How does a nanobody hold on to a mostly helical surface where small patches of hydrocarbon lie among charged and polar side chains? It has to cover the greasy parts without stranding a polar group away from water. Our target, a DUF309 domain-containing protein from Acidobacteriota, poses that problem. Every structure and binding outcome here is computed, and none has been measured.

The target sequence is: MNDSEFVRAVERCEFPKESFHHRDHIRLAWIYLRQCDRGEAERRMADTIRRFAAHHGVTDKYHETITLAWMRLVAHALAQAPDAALQDLVGRVPSLLDKNAIAEYYSDAVLQSDAAKSAWAEPDKRPLP

The starting nanobody is: EVQLVESGGGLVQAGGSLRLFCAASGFTLGDYPMAWLRQAPGKRREWVALIWPDGKAYYADSVKDRFTISRDNAKNTVSLQMNSLKPEDTAIYFCARISDTEDTLWGQGTQVTVSS

The predicted pose of the binder on its target:
């Protein structure tokens, strides 16, 4: 599935929920950040993931802080290599593939809080780059 | 049961070479991105090298041109050739299987000590 087909399928909630994993979140982030400025990309990502969660009946799984933190991490990696293909970007920054890498920046207490799920929370362990 | 077991660590003098091995059981290693990471005393674990299923390899700047990651699908192993070793390469080295559907699988690690 090419990038245009992938984005369209996710935005229309046609992408299979059971096939949408962390790597696909990173791919979507990478696509948006290459198409528009960071503020626009963050709004699109939040909107798309919220709609996808609602469509599949898992609205309570949406997590604003995690969603935006991964956008920040991908944006930082992309700034170091603006023209990188996804495989090269992840190869240079393998922590992007590790969904648990966010624990470097956030405690479990913050991540499990309702405040962090509904709105941006600053990291409590280490600043995001 | 899925496992990664590292071996080949030891004591080596600065400027020397060492080859680490990581043996996988319970899964086909060549289907996954595989990585080597290391953790020095008092420091956070850092990535060292990564190899994709298609064979493309990536390295941290600190080891580029000195270390080589490679894979042997027949033996279900990944290895790390370490040349021109420096005291700052002293660490426990871990093999990792990266997956988008499961948690990262880690080995127990192998100690590499580089004396001056």
């Amino acid at each position: 599935m090419n990038d245009s087909e992938f984005v369209r399928a996710v935005e229309r909630c046609e992408f299979p929920k059971e096939s949408f994993h962390h790597r696909d979140h990173i791919r979507l982030a990478w696509i948006y950040l290459r198409q528009c400025d960071r503020g626009e990309a963050e709004r699109r990502m939040a909107d798309t993931i919220r709609r996808f969660a609602a469509h599949h009946g898992v609205t309570d799984k949406y997590h604003e802080t995690i969603t935006l933190a991964w956008m920040r991490l991908v944006a930082h990696a992309l700034a170091q290599a603006p023209d990188a293909a996804l495989q090269d970007l992840v190869g240079r920054v393998p922590s992007l593939l590790d969904k648990n890498a966010i624990a470097e920046y956030y405690s479990d207490a913050v991540l499990q809080s309702d405040a962090a799920k509904s709105a941006w929370a600053e990291p409590d362990k280490r600043p995001l780059p | 049961e899925v496992q990664l077991v590292e071996s080949g660590g030891g004591l080596v003098q600065a400027g020397g070479s060492l080859r680490l091995f990581c043996a996988a059981s319970g899964f086909t290693l060549g289907d996954y991105p595989m990585a080597w990471l290391r953790q020095a005393p008092g420091k956070r674990r850092e990535w060292v090298a990564l190899i994709w299923p298609d064979g493309k390899a990536y390295y941290a700047d600190s080891v580029k041109d000195r270390f080589t990651i490679s894979r042997d699908n027949a033996k279900n192993t990944v290895s790390l050739q370490m040349n021109s070793l420096k005291p700052e390469d002293t660490a426990i080295y871990f093999c990792a299987r990266i997956s988008d559907t499961e948690d990262t699988l880690w080995g127990q690690g192998t100690q590499v000590t580089v004396s001056s």

We number sequentially along each chain, without an antibody numbering scheme. At the outset, the binder's CDR2 lies against the target from Q87 to L97, while CDR3 reaches H21, R23 and L97. A script chooses the mutations, and each variant is built on the current lead and compared with it.

## Variant 1: Y58F

Binder Y58, in CDR2, packs against target D88 and G91 and hydrogen-bonds to D88. Y58F is predicted to weaken binding, so we keep the starting design. No reliable pose emerges. Since phenylalanine keeps the ring and lacks only the hydroxyl, the bond to D88 probably matters.

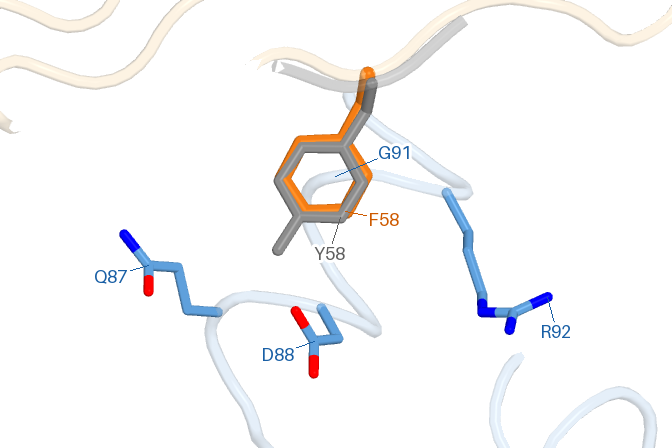
Y58F is shown near target Q87, D88, G91 and R92, with the old side chain gray, the new one orange and the target's residues blue. Each close-up shows one of several predicted models, with close polar atoms joined by dashes; the text goes by what most predictions agree on, which may be fewer bonds.

## Variant 2: L50E, D54N, Y58P

Here we examine L50E, D54N and Y58P, all in CDR2. L50 rests on target P94, D54 hydrogen-bonds to Q87, and Y58 meets D88 and G91. Predicted binding is greatly diminished, and the lead stands. The binder cannot be placed with confidence. A charge beside P94 or the loss of the tyrosine could be responsible, but we cannot separate the mutations.

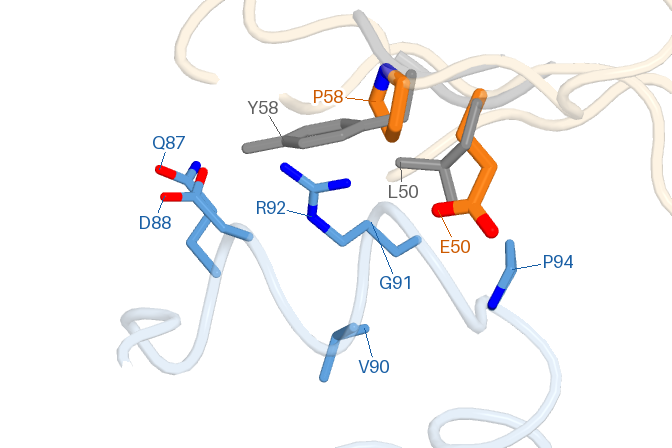
Y58P and L50E are laid onto the earlier pose, beside target Q87, D88, V90, G91, R92 and P94.

## Variant 3: L50V, Y58T, D103S

L50V and Y58T shorten the side chains facing target P94 and D88, while D103S changes a CDR3 residue that only grazes K99 and N100. This binder is expected to bind much less tightly, and we set it aside. Its position is uncertain. Threonine has a hydroxyl but lacks tyrosine's reach, which may contribute, though none of these mutations is isolated.

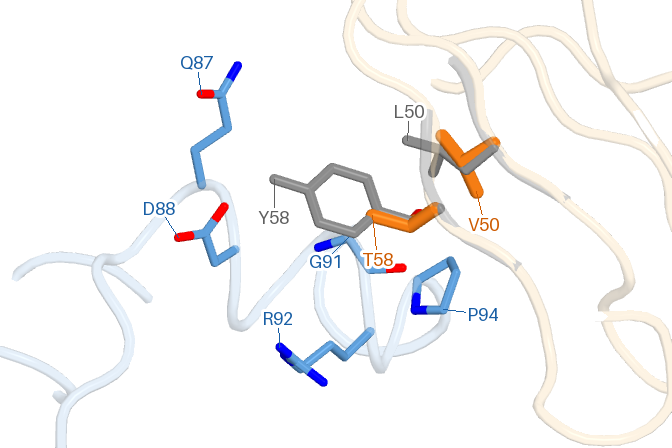
Y58T and L50V are overlaid on the earlier pose, near target Q87, D88, G91, R92 and P94.

## Variant 4: D100F

In CDR3, binder D100 lies against target H21 and R23. Compared with the current lead, D100F ranks far lower for predicted binding and is dropped. We get no dependable pose. A small acid plausibly suits the neighboring arginine and histidine better than a bulky, uncharged ring does.

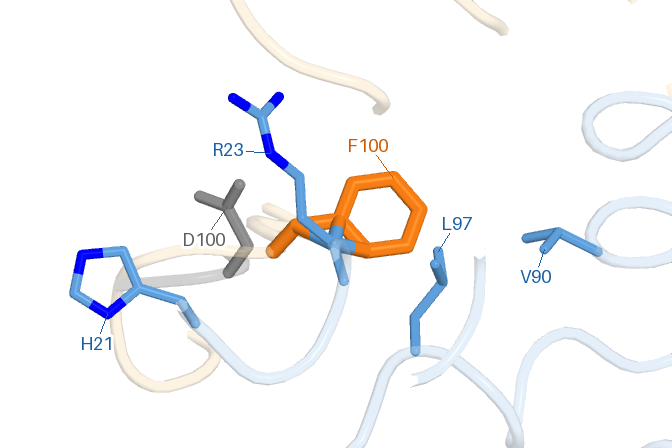
D100F appears with target H21, R23, V90 and L97.

## Variant 5: T101D

Next door, T101D adds a negative charge to a binder position that touches target H21. In the predictions this seems not to matter for binding, so threonine stays. Aspartate still packs against H21, suggesting that either small polar side chain can supply this contact.

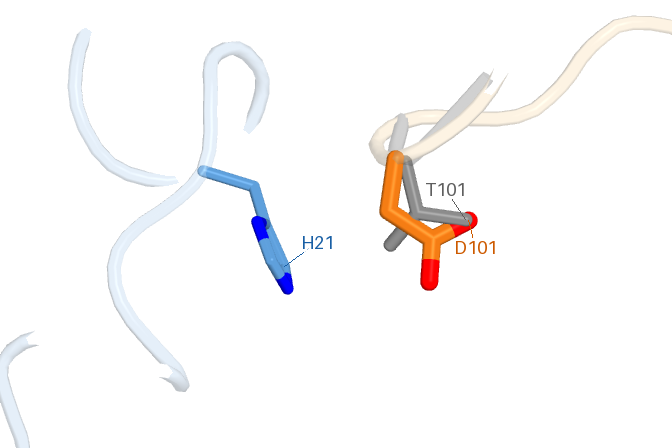
T101D is shown beside target H21.

## Variant 6: D103L

Binder D103 makes only glancing contact with target K99 and N100. D103L weakens predicted binding and is not kept. The complex has no well-defined arrangement. Such a faint contact explains little, though the acid may help through attraction to K99 or by shaping CDR3.

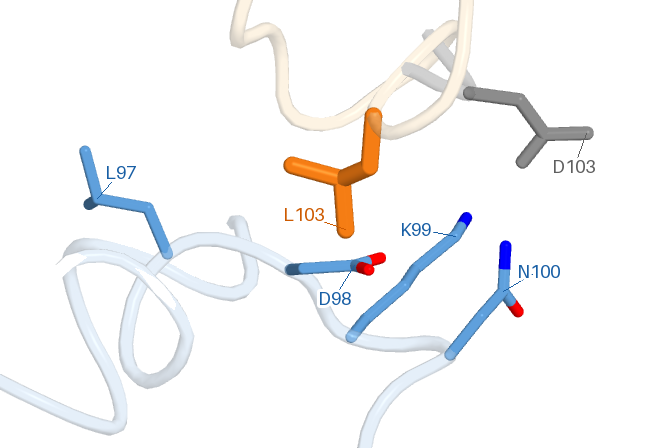
D103L is laid onto the earlier pose, near target L97, D98, K99 and N100.

## Variant 7: D54V, I98K, S99N

Now consider D54V, I98K and S99N together. Binder D54 hydrogen-bonds to target Q87, I98 packs against L97, and S99 just brushes that leucine. Computed binding is sharply diminished, leaving the lead unchanged. No convincing pose is found. Valine cannot make the side-chain hydrogen bond, and lysine brings charge to a hydrophobic contact, so either could be costly.

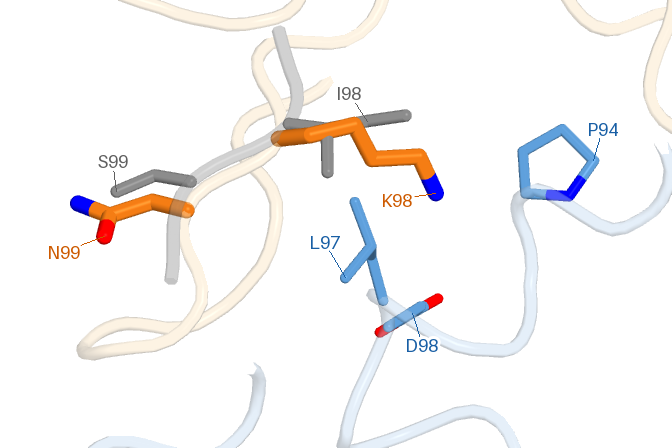
I98K and S99N are shown with target P94, L97 and D98.

## Variant 8: W52F, P53T, T101D

This variant combines W52F and P53T in CDR2 with T101D. W52 covers target Q87, V90 and L97, P53 has no persistent contact, and T101 touches H21. The binder is expected to bind more tightly, and it becomes the current lead, carrying all three mutations.

F52 packs against Q87, V90 and G91, giving up L97. T53 makes no lasting contact, and D101 stays on H21. Because T101D alone made little difference, the gain probably comes from CDR2. The smaller ring may sit better over the glycine, or replacing proline may relax the loop; we cannot tell which.

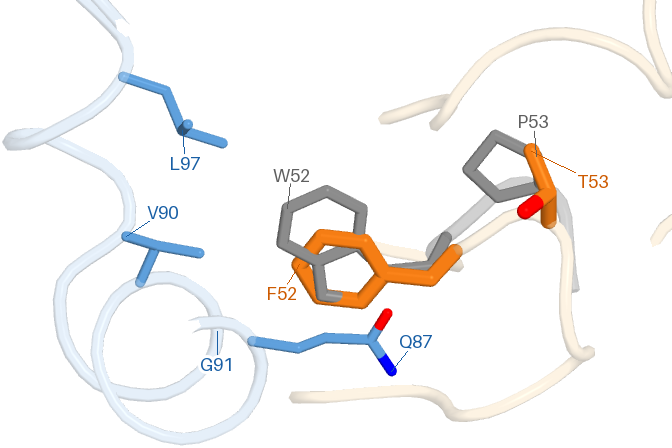
W52F and P53T are shown with target Q87, V90, G91 and L97.

## Variant 9: P33I

Binder P33, in CDR1, has no steady contact with the target. Against the current lead, P33I ranks higher for predicted binding, and we carry it forward. I33 packs against target L97, and binder Y58 gains a contact with Q87. The branched hydrocarbon likely helps by covering the leucine that position 52 no longer reaches.

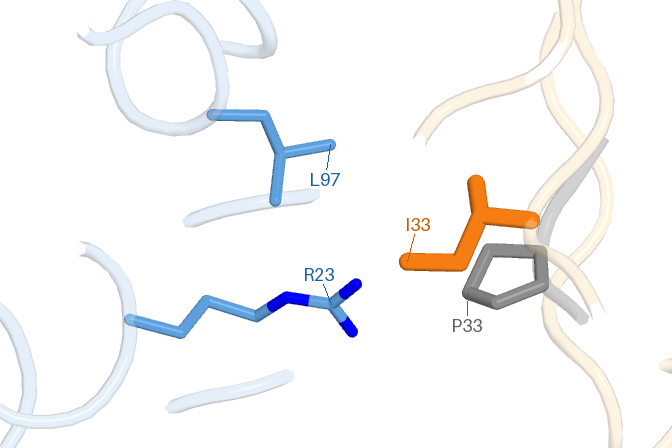
P33I appears with target R23 and L97.

## Variant 10: F52V

F52V replaces the binder ring lying over target Q87, V90 and G91 with a small branched group. The prediction is that this hurts binding badly, so F52 stays. There is no trustworthy pose to inspect. Hydrophobicity alone seems insufficient, perhaps because valine cannot span the patch.

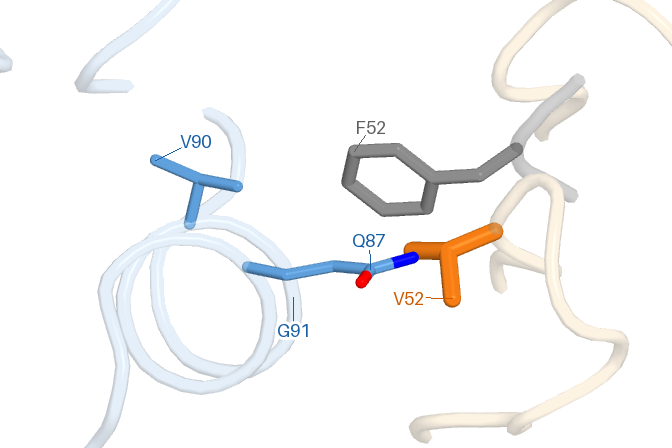
F52V is shown facing target Q87, V90 and G91.

## Variant 11: F52N

F52N offers an amide to the same target residues, Q87, V90 and G91. It is predicted to weaken binding greatly and is discarded. The binder's placement is unresolved. Asparagine could in principle pair with glutamine, but it presumably covers the valine and glycine poorly.

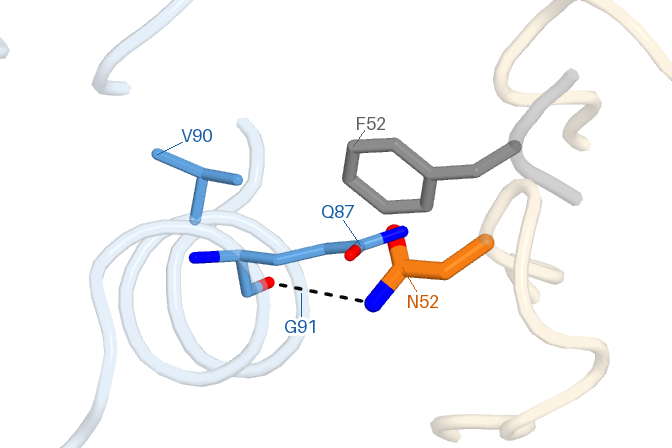
F52N is drawn with target Q87, V90 and G91.

## Variant 12: F52Y, D54N, D101L

Here F52Y adds a hydroxyl to the ring on target Q87, V90 and G91, D54N neutralizes Q87's hydrogen-bond partner, and D101L puts a hydrocarbon beside H21. Modelled binding is strongly diminished, and the lead holds. No clear pose results. Every variant altering D54 has fared badly, but always with other mutations, so neither D54N nor the tyrosine can be singled out.

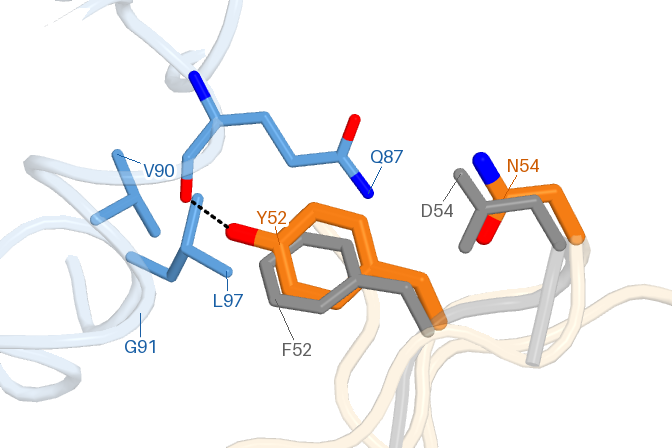
F52Y and D54N are shown near target Q87, V90, G91 and L97.

## Variant 13: D101N

D101N removes the charge from the binder residue resting on target H21. The binder is expected to bind about as tightly, and we retain D101. Asparagine preserves the contact. With threonine, aspartate and asparagine behaving alike, charge appears unimportant here.

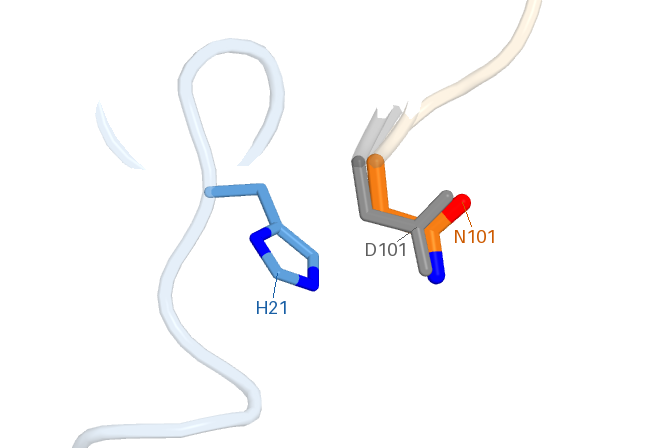
D101N is shown next to target H21.

## Variant 14: K56L

Binder K56, in CDR2, formed a salt bridge with target D88 at the start, but in the current lead it only skims Q87 and D88. K56L ranks lower for predicted binding and is not adopted. Leucine scarcely reaches Q87, and binder Y58 loses its packing there. The lysine may offer a loose attraction to D88 or help position the tyrosine.

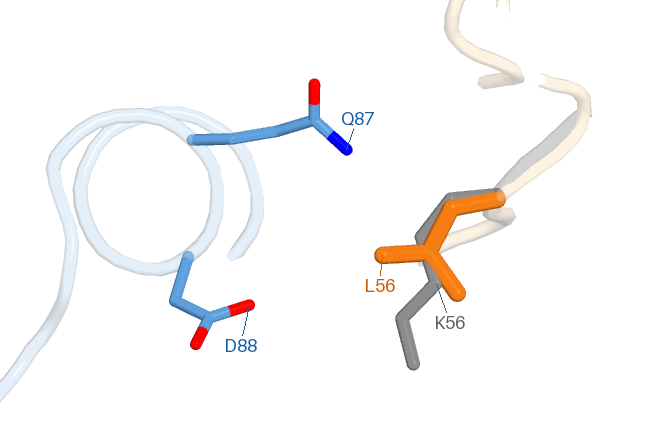
K56L appears with target Q87 and D88.

## Variant 15: F52D

F52D puts a carboxylate where the binder's ring meets target Q87, V90 and G91. By the predictions it hurts binding severely, and we keep phenylalanine. The complex cannot be modelled confidently. As with valine and asparagine, the broad ring is lost, and burying a charge would probably add to the cost.

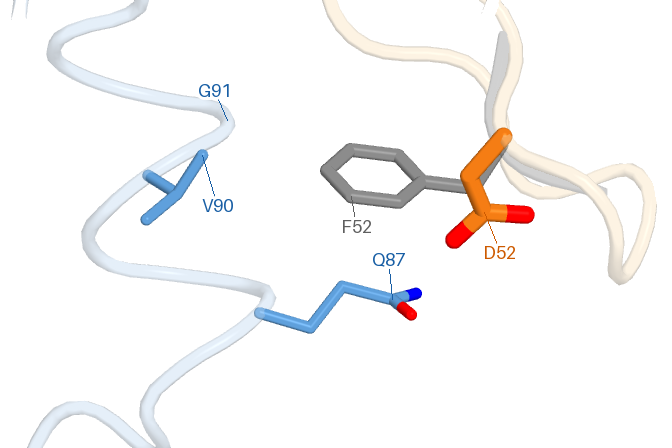
F52D is overlaid on the earlier pose, beside target Q87, V90 and G91.

## What the target asks of a binder

The best design overall is variant 9, carrying P33I, W52F, P53T and T101D. Its predicted binding is far better than that of the starting design, and its modelled interface is moderately confident.

Its sequence is: EVQLVESGGGLVQAGGSLRLFCAASGFTLGDYIMAWLRQAPGKRREWVALIFTDGKAYYADSVKDRFTISRDNAKNTVSLQMNSLKPEDTAIYFCARISDDEDTLWGQGTQVTVSS

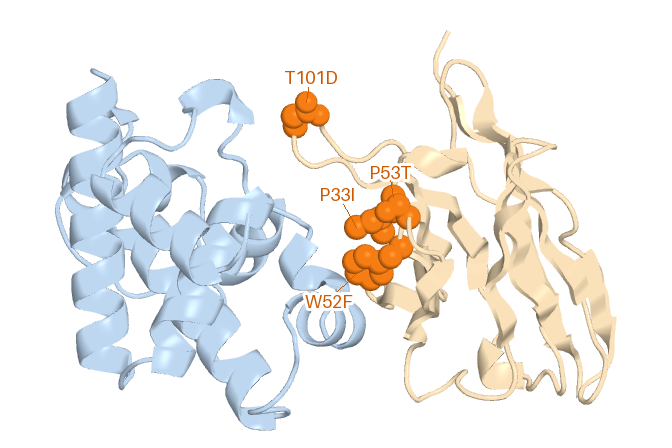
The whole final complex is shown with the target pale blue, the binder pale orange and the side chains that differ from the start as orange spheres.

The predictions favor a hydrophobic center. At binder position 52, they prefer an aromatic ring over target Q87, V90 and G91, with phenylalanine in the best design. Isoleucine at 33 joins I98 against target L97. Framework W47 and CDR2 L50 cover target P94, although W47, L50 and I98 are never tested individually.

Around that center, they favor specific polar partners: binder Y58 with its hydroxyl bonded to target D88, and D100, which forms a salt bridge with target R23 in the final model. Binder D54 keeps its hydrogen bond to Q87, though its own contribution is unresolved. Position 101, against target H21, accepts any of the small polar residues tried.

The changes they disfavor are a small side chain at 52, whether greasy, polar or charged, loss of the hydroxyl at 58, and a bulky ring at 100. They also argue against leucine in place of K56 or D103, even though those binder residues hardly touch the target.